# Side-chain choices in a minibinder against an Actinomyces ATP-binding cassette protein

Target, an ATP-binding cassette domain-containing protein from Actinomyces (possibly one domain of it): MSSQLRQEPVLRLEEVSRRYGRAQALAPLSLELRAGEVLGLVGPNGAGKSTLMDIMGCTAPPSAGTVTVEGHRVTDLRSARQARRGIGYLPQHSALLTRFTARETLEYAAWLGEVPRDQRRSRAQACLETVSLADRADTPVRKLSGGMAQRLSLATALVRRPRLLLLDEPTVGLDPVERDRFRKLLRSSAQMAVVISSHLIEDIAAVATRLLLLDQGRVRLEAETAALVRSPSTASADLEAAYLEVMGS

Starting binder, 69 residues: MKPEHYVPKSDSDEMIDFLQRKSPDKDKRPLPLPSDTPVEIRQDDNTVVVFSPDPDDPDYYVVQIVPLN

Folding the sequences together gives this model.
Amino acid sequence: MSSQLRQEPVLRLEEVSRRYGRAQALAPLSLELRAGEVLGLVGPNGAGKSTLMDIMGCTAPPSAGTVTVEGHRVTDLRSARQARRGIGYLPQHSALLTRFTARETLEYAAWLGEVPRDQRRSRAQACLETVSLADRADTPVRKLSGGMAQRLSLATALVRRPRLLLLDEPTVGLDPVERDRFRKLLRSSAQMAVVISSHLIEDIAAVATRLLLLDQGRVRLEAETAALVRSPSTASADLEAAYLEVMGS
Amino acid sequence: MKPEHYVPKSDSDEMIDFLQRKSPDKDKRPLPLPSDTPVEIRQDDNTVVVFSPDPDDPDYYVVQIVPLN
């Protein structure tokens, strides 16, 4: 029989929803992500993107439904803690400690990520190289440019070698050259599932393999980006057109 | 809200010492760790690192990075 072993999802959500009192922040949704996929999460402010990201990151429980990370159901604080060891989360407003150097920042992040003590320095160095900050390893965060600080923030999420990487509006405030450099870092991993939220369709067009459009806590569109794009040169325009068609209905 | 981190107490001494040395309050000694009460180590004008006992596992700290407004 052609029953194939399937690559197990890094993340599975089954009928996940979220309420705050009587307000439904997220209607029930189901989703699977596998290594090598990059999910572009788009929608207006208040659409439920951050709520969904918190659930995916196991930093907030759903009100109902099931979250499974690397094949393990997340049912309580202990299982959520275990799942987070494999999750890198770059929130929209990350707070780097300005008195730390870039190297110190990554060693600290490695410690918080439970990287074994004897591996922290080498992991920090490897991540500095990955984000092109090795020549700034001993530079204080306060002296980094905004683009360098953002790449350092990405490195703090990478240092634990996550299987799931969640990026909340990671290119906000970057100029076009810095955005392009940041996007190229995201294309380099076939071993992670990545979620990137952005209100800039150009970011999504450049890196996403799948698109999820949220509005008012509801999924309005879910598709592989290849199904929406006519050619690589028109990708941003094609995705914007799809967005406008769905949101204009 | 912000993610909590859980670190083994037995693997924290070097990083706690580092945080104390970086603190603007480096001339004041923070409360000794391990501790049964939360310990705050200020890192700059806007940020405190808070170590708390983990109520579910006595061998761990819960670590939070907290803005000072």
């Amino acid at each position: 029989m052609s029953s194939q072993l399937r690559q197990e999802p890094v993340l599975r959500l089954e009928e996940v929803s979220r309420r705050y009192g009587r307000a439904q922040a997220l209607a029930p949704l189901s989703l699977e992500l596998r290594a090598g996929e990059v999910l572009g999460l788009v929608g207006p402010n208040g659409a439920g993107k951050s709520t969904l990201m918190d659930i995916m990151g196991c930093t907030a429980p759903p009100s109902a439904g099931t979250v499974t990370v690397e094949g393990h159901r997340v049912t309580d604080l202990r299982s959520a803690r275990q799942a987070r060891r494999g999750i890198g989360y770059l929130p929209q407003h990350s707070a780097l400690l300005t008195r730390f150097t870039a190297r110190e920042t990554l060693e600290y992040a490695a410690w918080l990520g439970e990287v074994p003590r004897d591996q922290r320095r080498s992991r920090a160095q490897a991540c500095l190289e990955t984000v092109s900050l090795a020549d700034r390893a001993d530079t204080p965060v306060r002296k980094l440019s905004g683009g360098m600080a953002q790449r350092l923030s990405l490195a703090t999420a990478l240092v634990r070698r996550p299987r799931l990487l969640l990026l909340d509006e990671p290119t906000v405030g970057l100029d076009p050259v810095e955005r392009d450099r940041f996007r190229k870092l995201l294309r380099s991993s076939a071993q992670m599932a990545v979620v990137i939220s952005s209100h800039l369709i150009e970011d999504i067009a450049a890196v996403a393999t799948r698109l999820l459009l949220l509005d008012q806590g509801r999924v309005r569109l879910e598709a592989e980006t290849a199904a929406l794009v006519r050619s690589p040169s028109t990708a941003s325009a094609d995705l914007e057109a799809a967005y406008l068609e769905v949101m204009g209905s | 809200m912000k993610p909590e981190h859980y670190v083994p107490k037995s693997d924290s001494d070097e990083m706690i010492d580092f945080l104390q040395r970086k603190s603007p309050d480096k001339d004041k000694r923070p409360l000794p760790l391990p501790s049964d009460t939360p310990v705050e180590i200020r890192q700059d004008d806007n940020t405190v690192v808070v170590f708390s006992p983990d109520p579910d596992d006595p061998d761990y700290y819960v670590v939070q990075i907290v803005p000072l407004n």

The target site combines helical residues, including Arg81, Glu104, Tyr108, Trp111, Leu112, Arg117 and Arg120, with loop residues such as Leu97 through Phe100. The binder meets it with a helix, four strands and their loops. All structures and outcomes here are computed, and none has been confirmed by experiment.

Every mutation is in the binder, and residues numbered above 69 always belong to the target. Each step is compared with the current lead, initially the starting binder.

1. Does Asp44→Trp + Val63→Ile improve binding? Asp44, on strand 2, hydrogen-bonds to target Thr98, and Val63, on strand 4, rests against Leu112. No, the prediction is a regression, and the lead stays. Ile63 reaches Trp111 as well as Leu112, but Trp44 only grazes Leu97. Binder Asp45 takes over the hydrogen bond, while Gln43 loses Leu97. The bulky ring may disturb this polar edge, though neither mutation is tested alone.

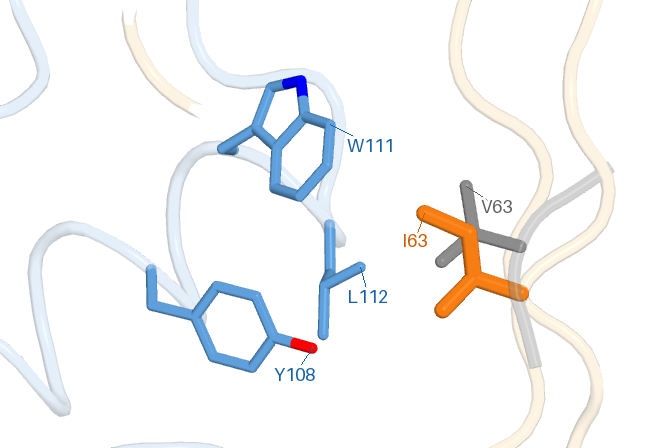
Val63→Ile beside target Tyr108, Trp111 and Leu112, with the old side chain gray, the new one orange and target residues blue. Here and below, any dashes link polar atoms that lie close in one sampled model; a bond that most other predictions lack is treated as absent in the text.

2. How does Lys26→Ala + Phe51→Leu rate? Lys26 is a loop residue with no lasting target contact, and Phe51, on strand 3, lies against Trp111. It is predicted to be beneficial, and both mutations enter the lead. Ala26 stays clear and Leu51 keeps Trp111. That tryptophan gains a hydrogen bond from binder Ser12 and contact with Leu19, while losing its bond to Asp11's backbone. A smaller residue at 51 may let the helix settle around it.

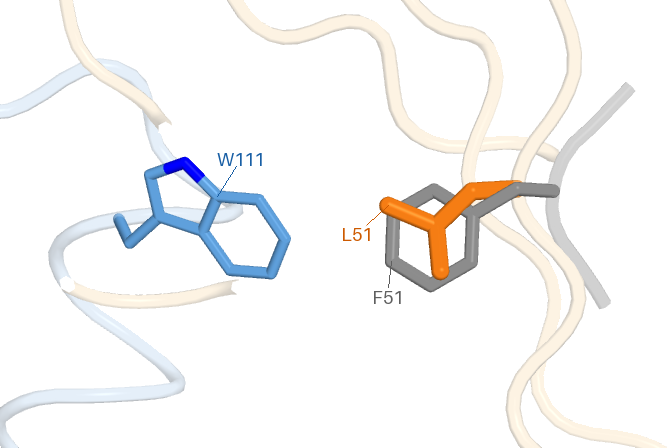
Phe51→Leu beside target Trp111.

3. Does Val7→Asn + Lys22→Leu weaken or strengthen the association? Val7, on strand 1, touches target Trp111 and Leu112. Lys22, on the helix, lies on Phe100, hydrogen-bonds with Arg99 and forms a salt bridge with Glu104. It greatly weakens predicted binding, and the lead is unchanged. No reliable bound arrangement emerges. Putting an amide in a hydrophobic patch and removing a paired charge could each be costly.

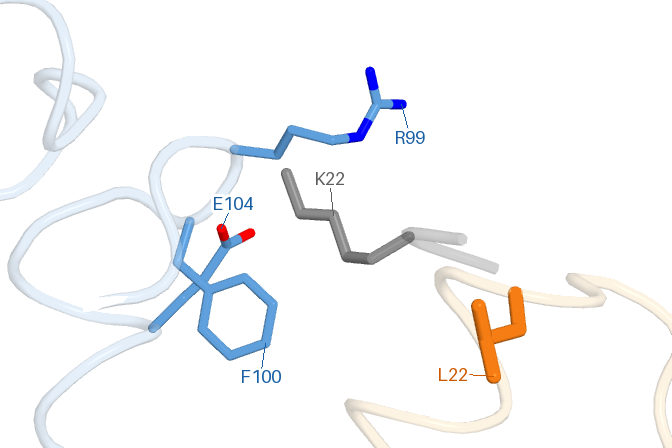
Lys22→Leu, overlaid on the earlier design's pose, with target Arg99, Phe100 and Glu104.

4. What is the binding verdict on Lys2→Ser + Ile65→Thr? Lys2, in the opening loop, has no regular partner, and Ile65, on strand 4, meets target Tyr108. The prediction is favorable, with stronger binding, so both are carried forward. Ser2 also lacks a partner, and Thr65 only brushes Tyr108. The contacts do not explain the gain.

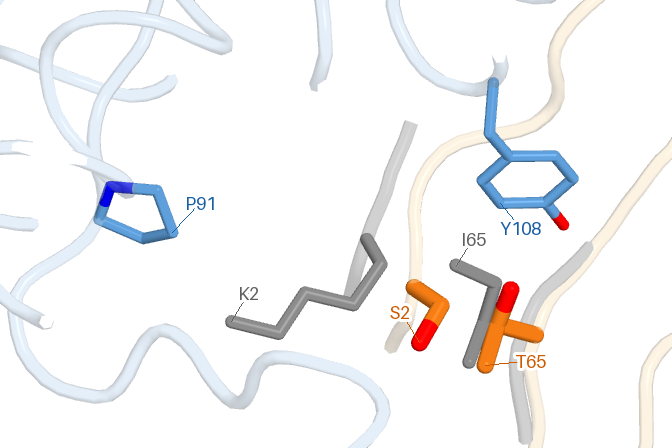
Ile65→Thr and Lys2→Ser, with target Pro91 and Tyr108.

5. Is it true that Pro3→Leu + Lys22→Phe binds about as well as the current lead? Pro3, in a loop, skims target Thr59, while Lys22 engages Arg99, Phe100 and Glu104. No, the variant is predicted to bind worse and is set aside. Leu3 finds Tyr89. Phe22 touches Phe100 and Glu104 but forfeits the salt bridge and one hydrogen bond to Arg99. Added nonpolar contact probably fails to repay those polar losses.

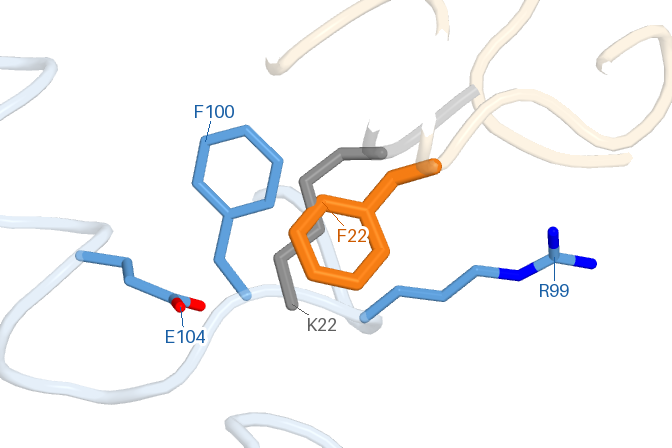
Lys22→Phe with target Arg99, Phe100 and Glu104.

6. What is the verdict on His5→Leu + Tyr6→Arg? On strand 1, His5 sits against target Leu112 and Tyr6 against Arg81. The pair is modelled as detrimental, and the lead holds. Leu5 keeps Leu112, and Arg6 still touches Arg81 but brings positive charge near both it and Arg84. Repulsion may contribute, though losing the histidine could matter as much.

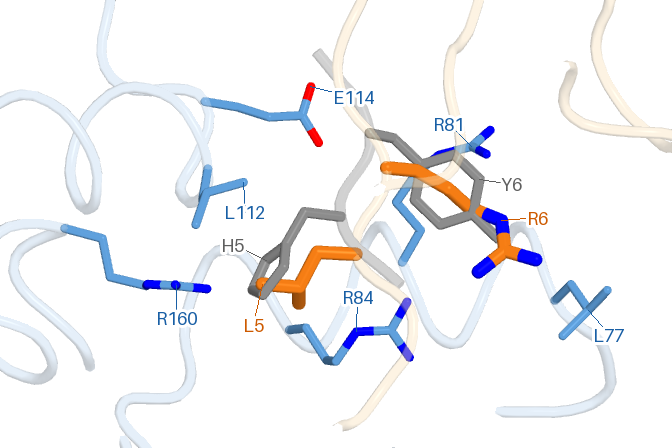
Tyr6→Arg and His5→Leu near target Arg81, Arg84, Leu112 and Arg160.

7. Is Val7→Trp + Leu19→Val an improvement? Val7 touches target Trp111, and Leu19, on the helix, touches both Tyr108 and Trp111. No, it is a large predicted regression, and neither mutation is kept. The variant has no dependable docked position. Both residues are still hydrophobic, so shape is the likelier problem, perhaps because tryptophan overfills the space at position 7.

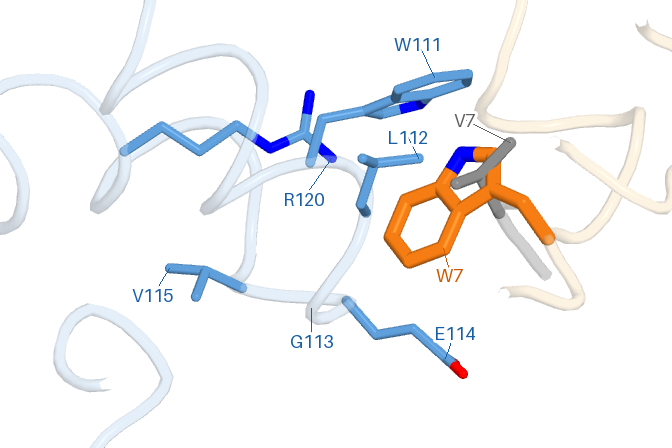
Val7→Trp near target Trp111, Leu112 and Glu114.

8. How should Leu19→Lys + Asp54→Gln be rated? Leu19 lies on the target's Tyr108 and Trp111, and loop residue Asp54 forms a salt bridge with Arg81. It is predicted to be very harmful, so the lead stands. The complex cannot be placed with confidence. Burying a charge among aromatic rings is plausibly expensive, and neutral glutamine cannot replace the ion pair.

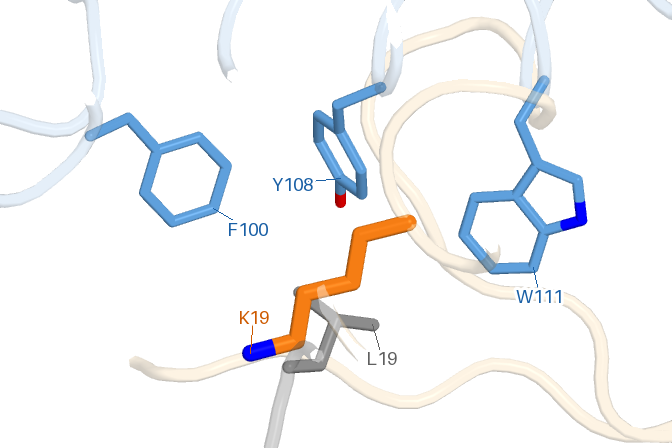
Leu19→Lys, overlaid on the earlier design's pose, with target Phe100, Tyr108 and Trp111.

9. Does Val7→Tyr + Met15→Trp loosen or tighten the complex? Val7 meets target Trp111, and Met15, on the helix, spans Tyr108 and Trp111. It loosens the modelled association greatly and is dropped. Both new rings keep those partners, and Trp15 adds Glu107, but binder Ser12 and Leu19 lose their hold on Trp111. Two large aromatics probably crowd their neighbors away from the target's ring.

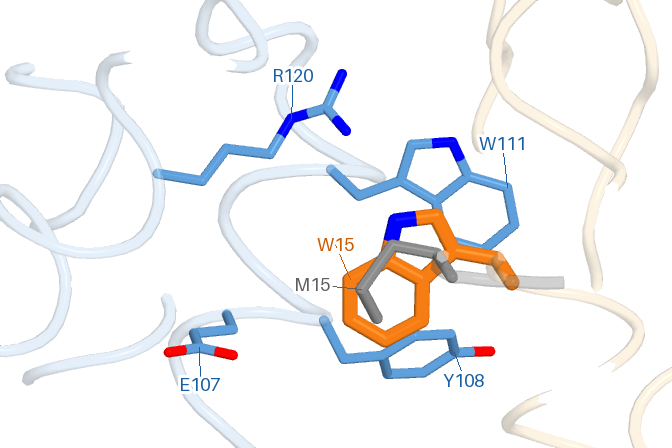
Met15→Trp with target Glu107, Tyr108, Trp111 and Arg120.

10. What does Tyr6→Lys + Ser23→Gly do to binding? Tyr6 rests on target Arg81, and Ser23, just past the helix, grazes Arg99. The prediction is unfavorable, with weaker binding, and the lead remains. Lys6 sets a like charge against Arg81. Gly23 still grazes Arg99, but binder Pro24 loses it, and Leu19 and Asp44 lose contacts too. Repulsion or a more flexible loop could be responsible.

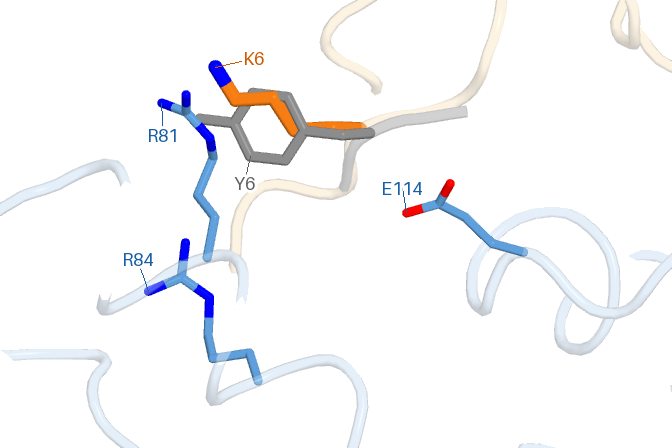
Tyr6→Lys with target Arg81, Arg84 and Glu114.

11. True or false: does His5→Ile + Ser23→Glu bind about equally with the current lead? His5 contacts target Leu112, and Ser23 lightly touches Arg99. False; predicted binding is far worse, and the variant is discarded. Ile5 keeps Leu112, Glu23 finds no stable partner, and binder Asp44 loses its hydrogen bond to Thr98's backbone. These small shifts do not explain so large a drop, though both aliphatic replacements of His5 occur in weaker variants.

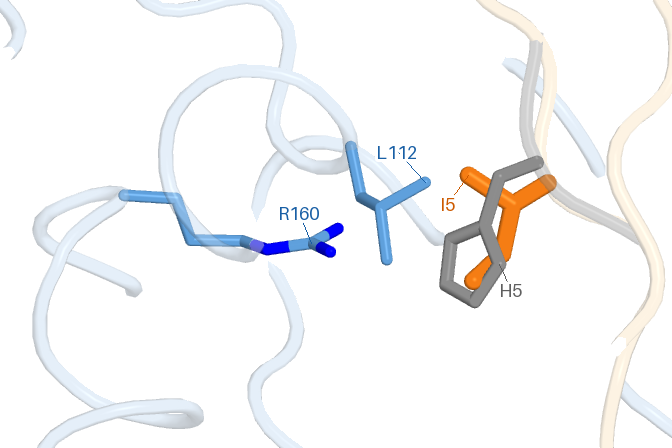
His5→Ile with target Leu112 and Arg160.

12. What is the verdict on Leu19→Val + Lys22→Arg? Leu19 touches target Tyr108 and Trp111, while Lys22 contacts Arg99, Phe100 and Glu104. The pair is predicted to be neutral, leaving the lead in place. Val19 retains only Tyr108. Arg22 loses the bonds to Arg99 but keeps Phe100 and the salt bridge, and binder His5 gains a hydrogen bond to Arg160. Preserving each side chain's character seems sufficient, which also points toward Trp7 as the trouble in step 7.

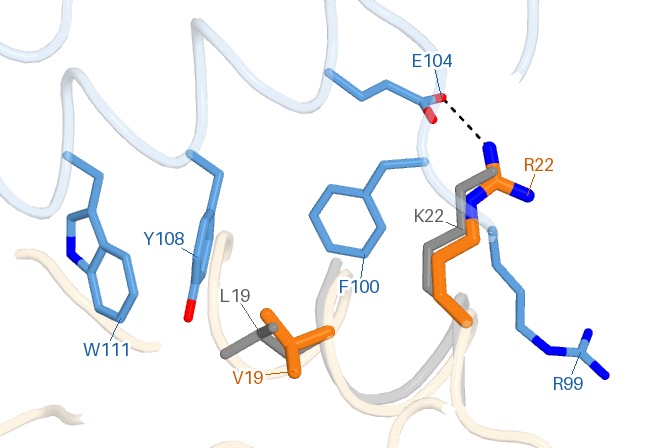
Lys22→Arg and Leu19→Val with target Arg99, Phe100, Glu104, Tyr108 and Trp111.

13. Does Leu19→Ala + Asp56→Lys improve on the current lead? Leu19 covers target Tyr108 and Trp111, and loop residue Asp56 just reaches Arg78. No, the computed result is a large regression, and the lead is retained. Lys56 touches Leu77 and binder Asp57 pairs with Arg81, but Ala19 has no consistent contact, and Ser12 loses its bond to Trp111. Alanine is probably too short where valine suffices, though the charge reversal may add to the loss.

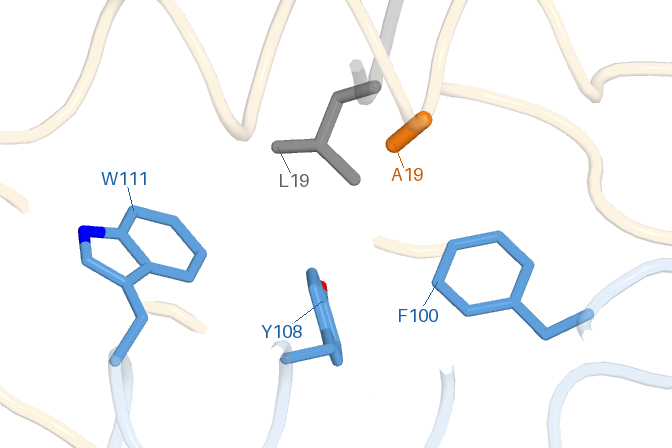
Leu19→Ala with target Phe100, Tyr108 and Trp111.

14. How does Tyr6→Arg + Asp11→Ser rate? Tyr6 leans on target Arg81, and Asp11, in the loop before the helix, forms salt bridges with Arg117 and Arg120. It is most likely neutral for predicted binding and is not adopted. Ser11 gives up both bridges but hydrogen-bonds to Arg120, and Arg6 touches Arg81 while lying near the like charge of Arg84. Arginine at 6 is thus tolerable in this pairing, which shifts suspicion in step 6 toward Leu5.

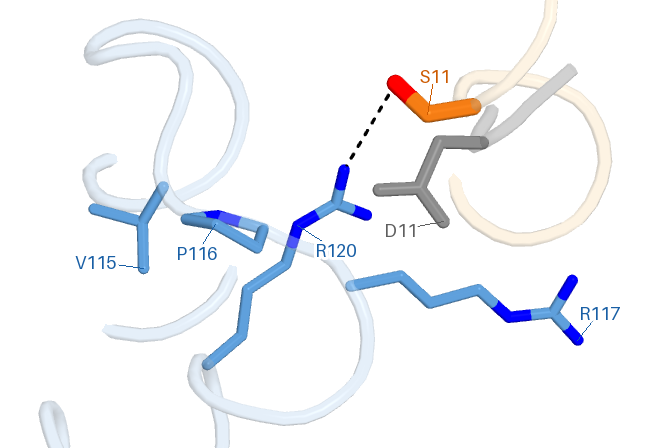
Asp11→Ser with target Val115, Pro116, Arg117 and Arg120.

15. Does Phe18→Leu + Val48→Ala weaken or strengthen binding? Phe18, on the helix, touches target Phe100 and Glu104, and Val48, on strand 3, has no persistent target contact. It strengthens predicted binding, and both mutations join the lead. Leu18 keeps both partners, and Ala48 gains none. Binder Leu19 moves from Trp111 to Phe100, and Lys22 now packs against Arg99, while Asp44 and Thr47 lose contacts. The smaller leucine may seat the helix more closely, although Ala48 could act through the fold.

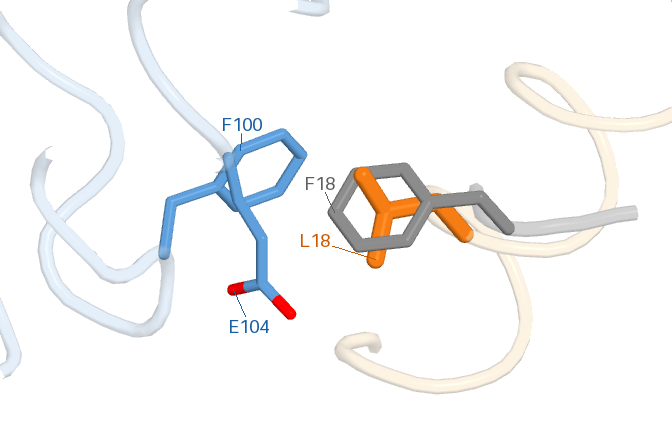
Phe18→Leu with target Phe100 and Glu104.

The best design overall carries Lys2→Ser + Phe18→Leu + Lys26→Ala + Val48→Ala + Phe51→Leu + Ile65→Thr. Its modelled interface is confident, and its predicted binding is far better than the starting binder's.

Final binder: MSPEHYVPKSDSDEMIDLLQRKSPDADKRPLPLPSDTPVEIRQDDNTAVVLSPDPDDPDYYVVQTVPLN

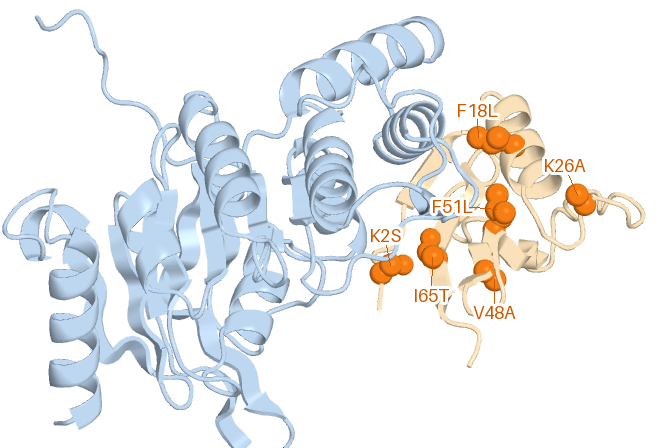
The final complex, with the target pale blue, the binder pale orange and side chains that differ from the start as orange spheres.

Because mutations come in pairs, advice on any single position is an inference. The predictions favor moderate-sized hydrophobic side chains over the target's Phe100, Tyr108, Trp111 and Leu112: binder Val7, Met15, Leu18, Leu19 and Val63, with Ser12 hydrogen-bonding to Trp111. Leucine in place of phenylalanine at 18 and 51 accompanies gains. Position 19 tolerates valine, whereas variants with alanine or lysine there fare badly.

Around that core, the predictions favor a long positive side chain at binder position 22 for target Glu104, with His5 and Tyr6 left in place. Binder Asp11, Asp13 and Glu14 complement the target's Arg117 and Arg120, and Asp54 pairs with Arg81, although Asp11 appears replaceable by serine. The changes to avoid are large rings at 7 or 15, a polar residue at 7, aliphatic replacements at 5 and loss of the charge at 22.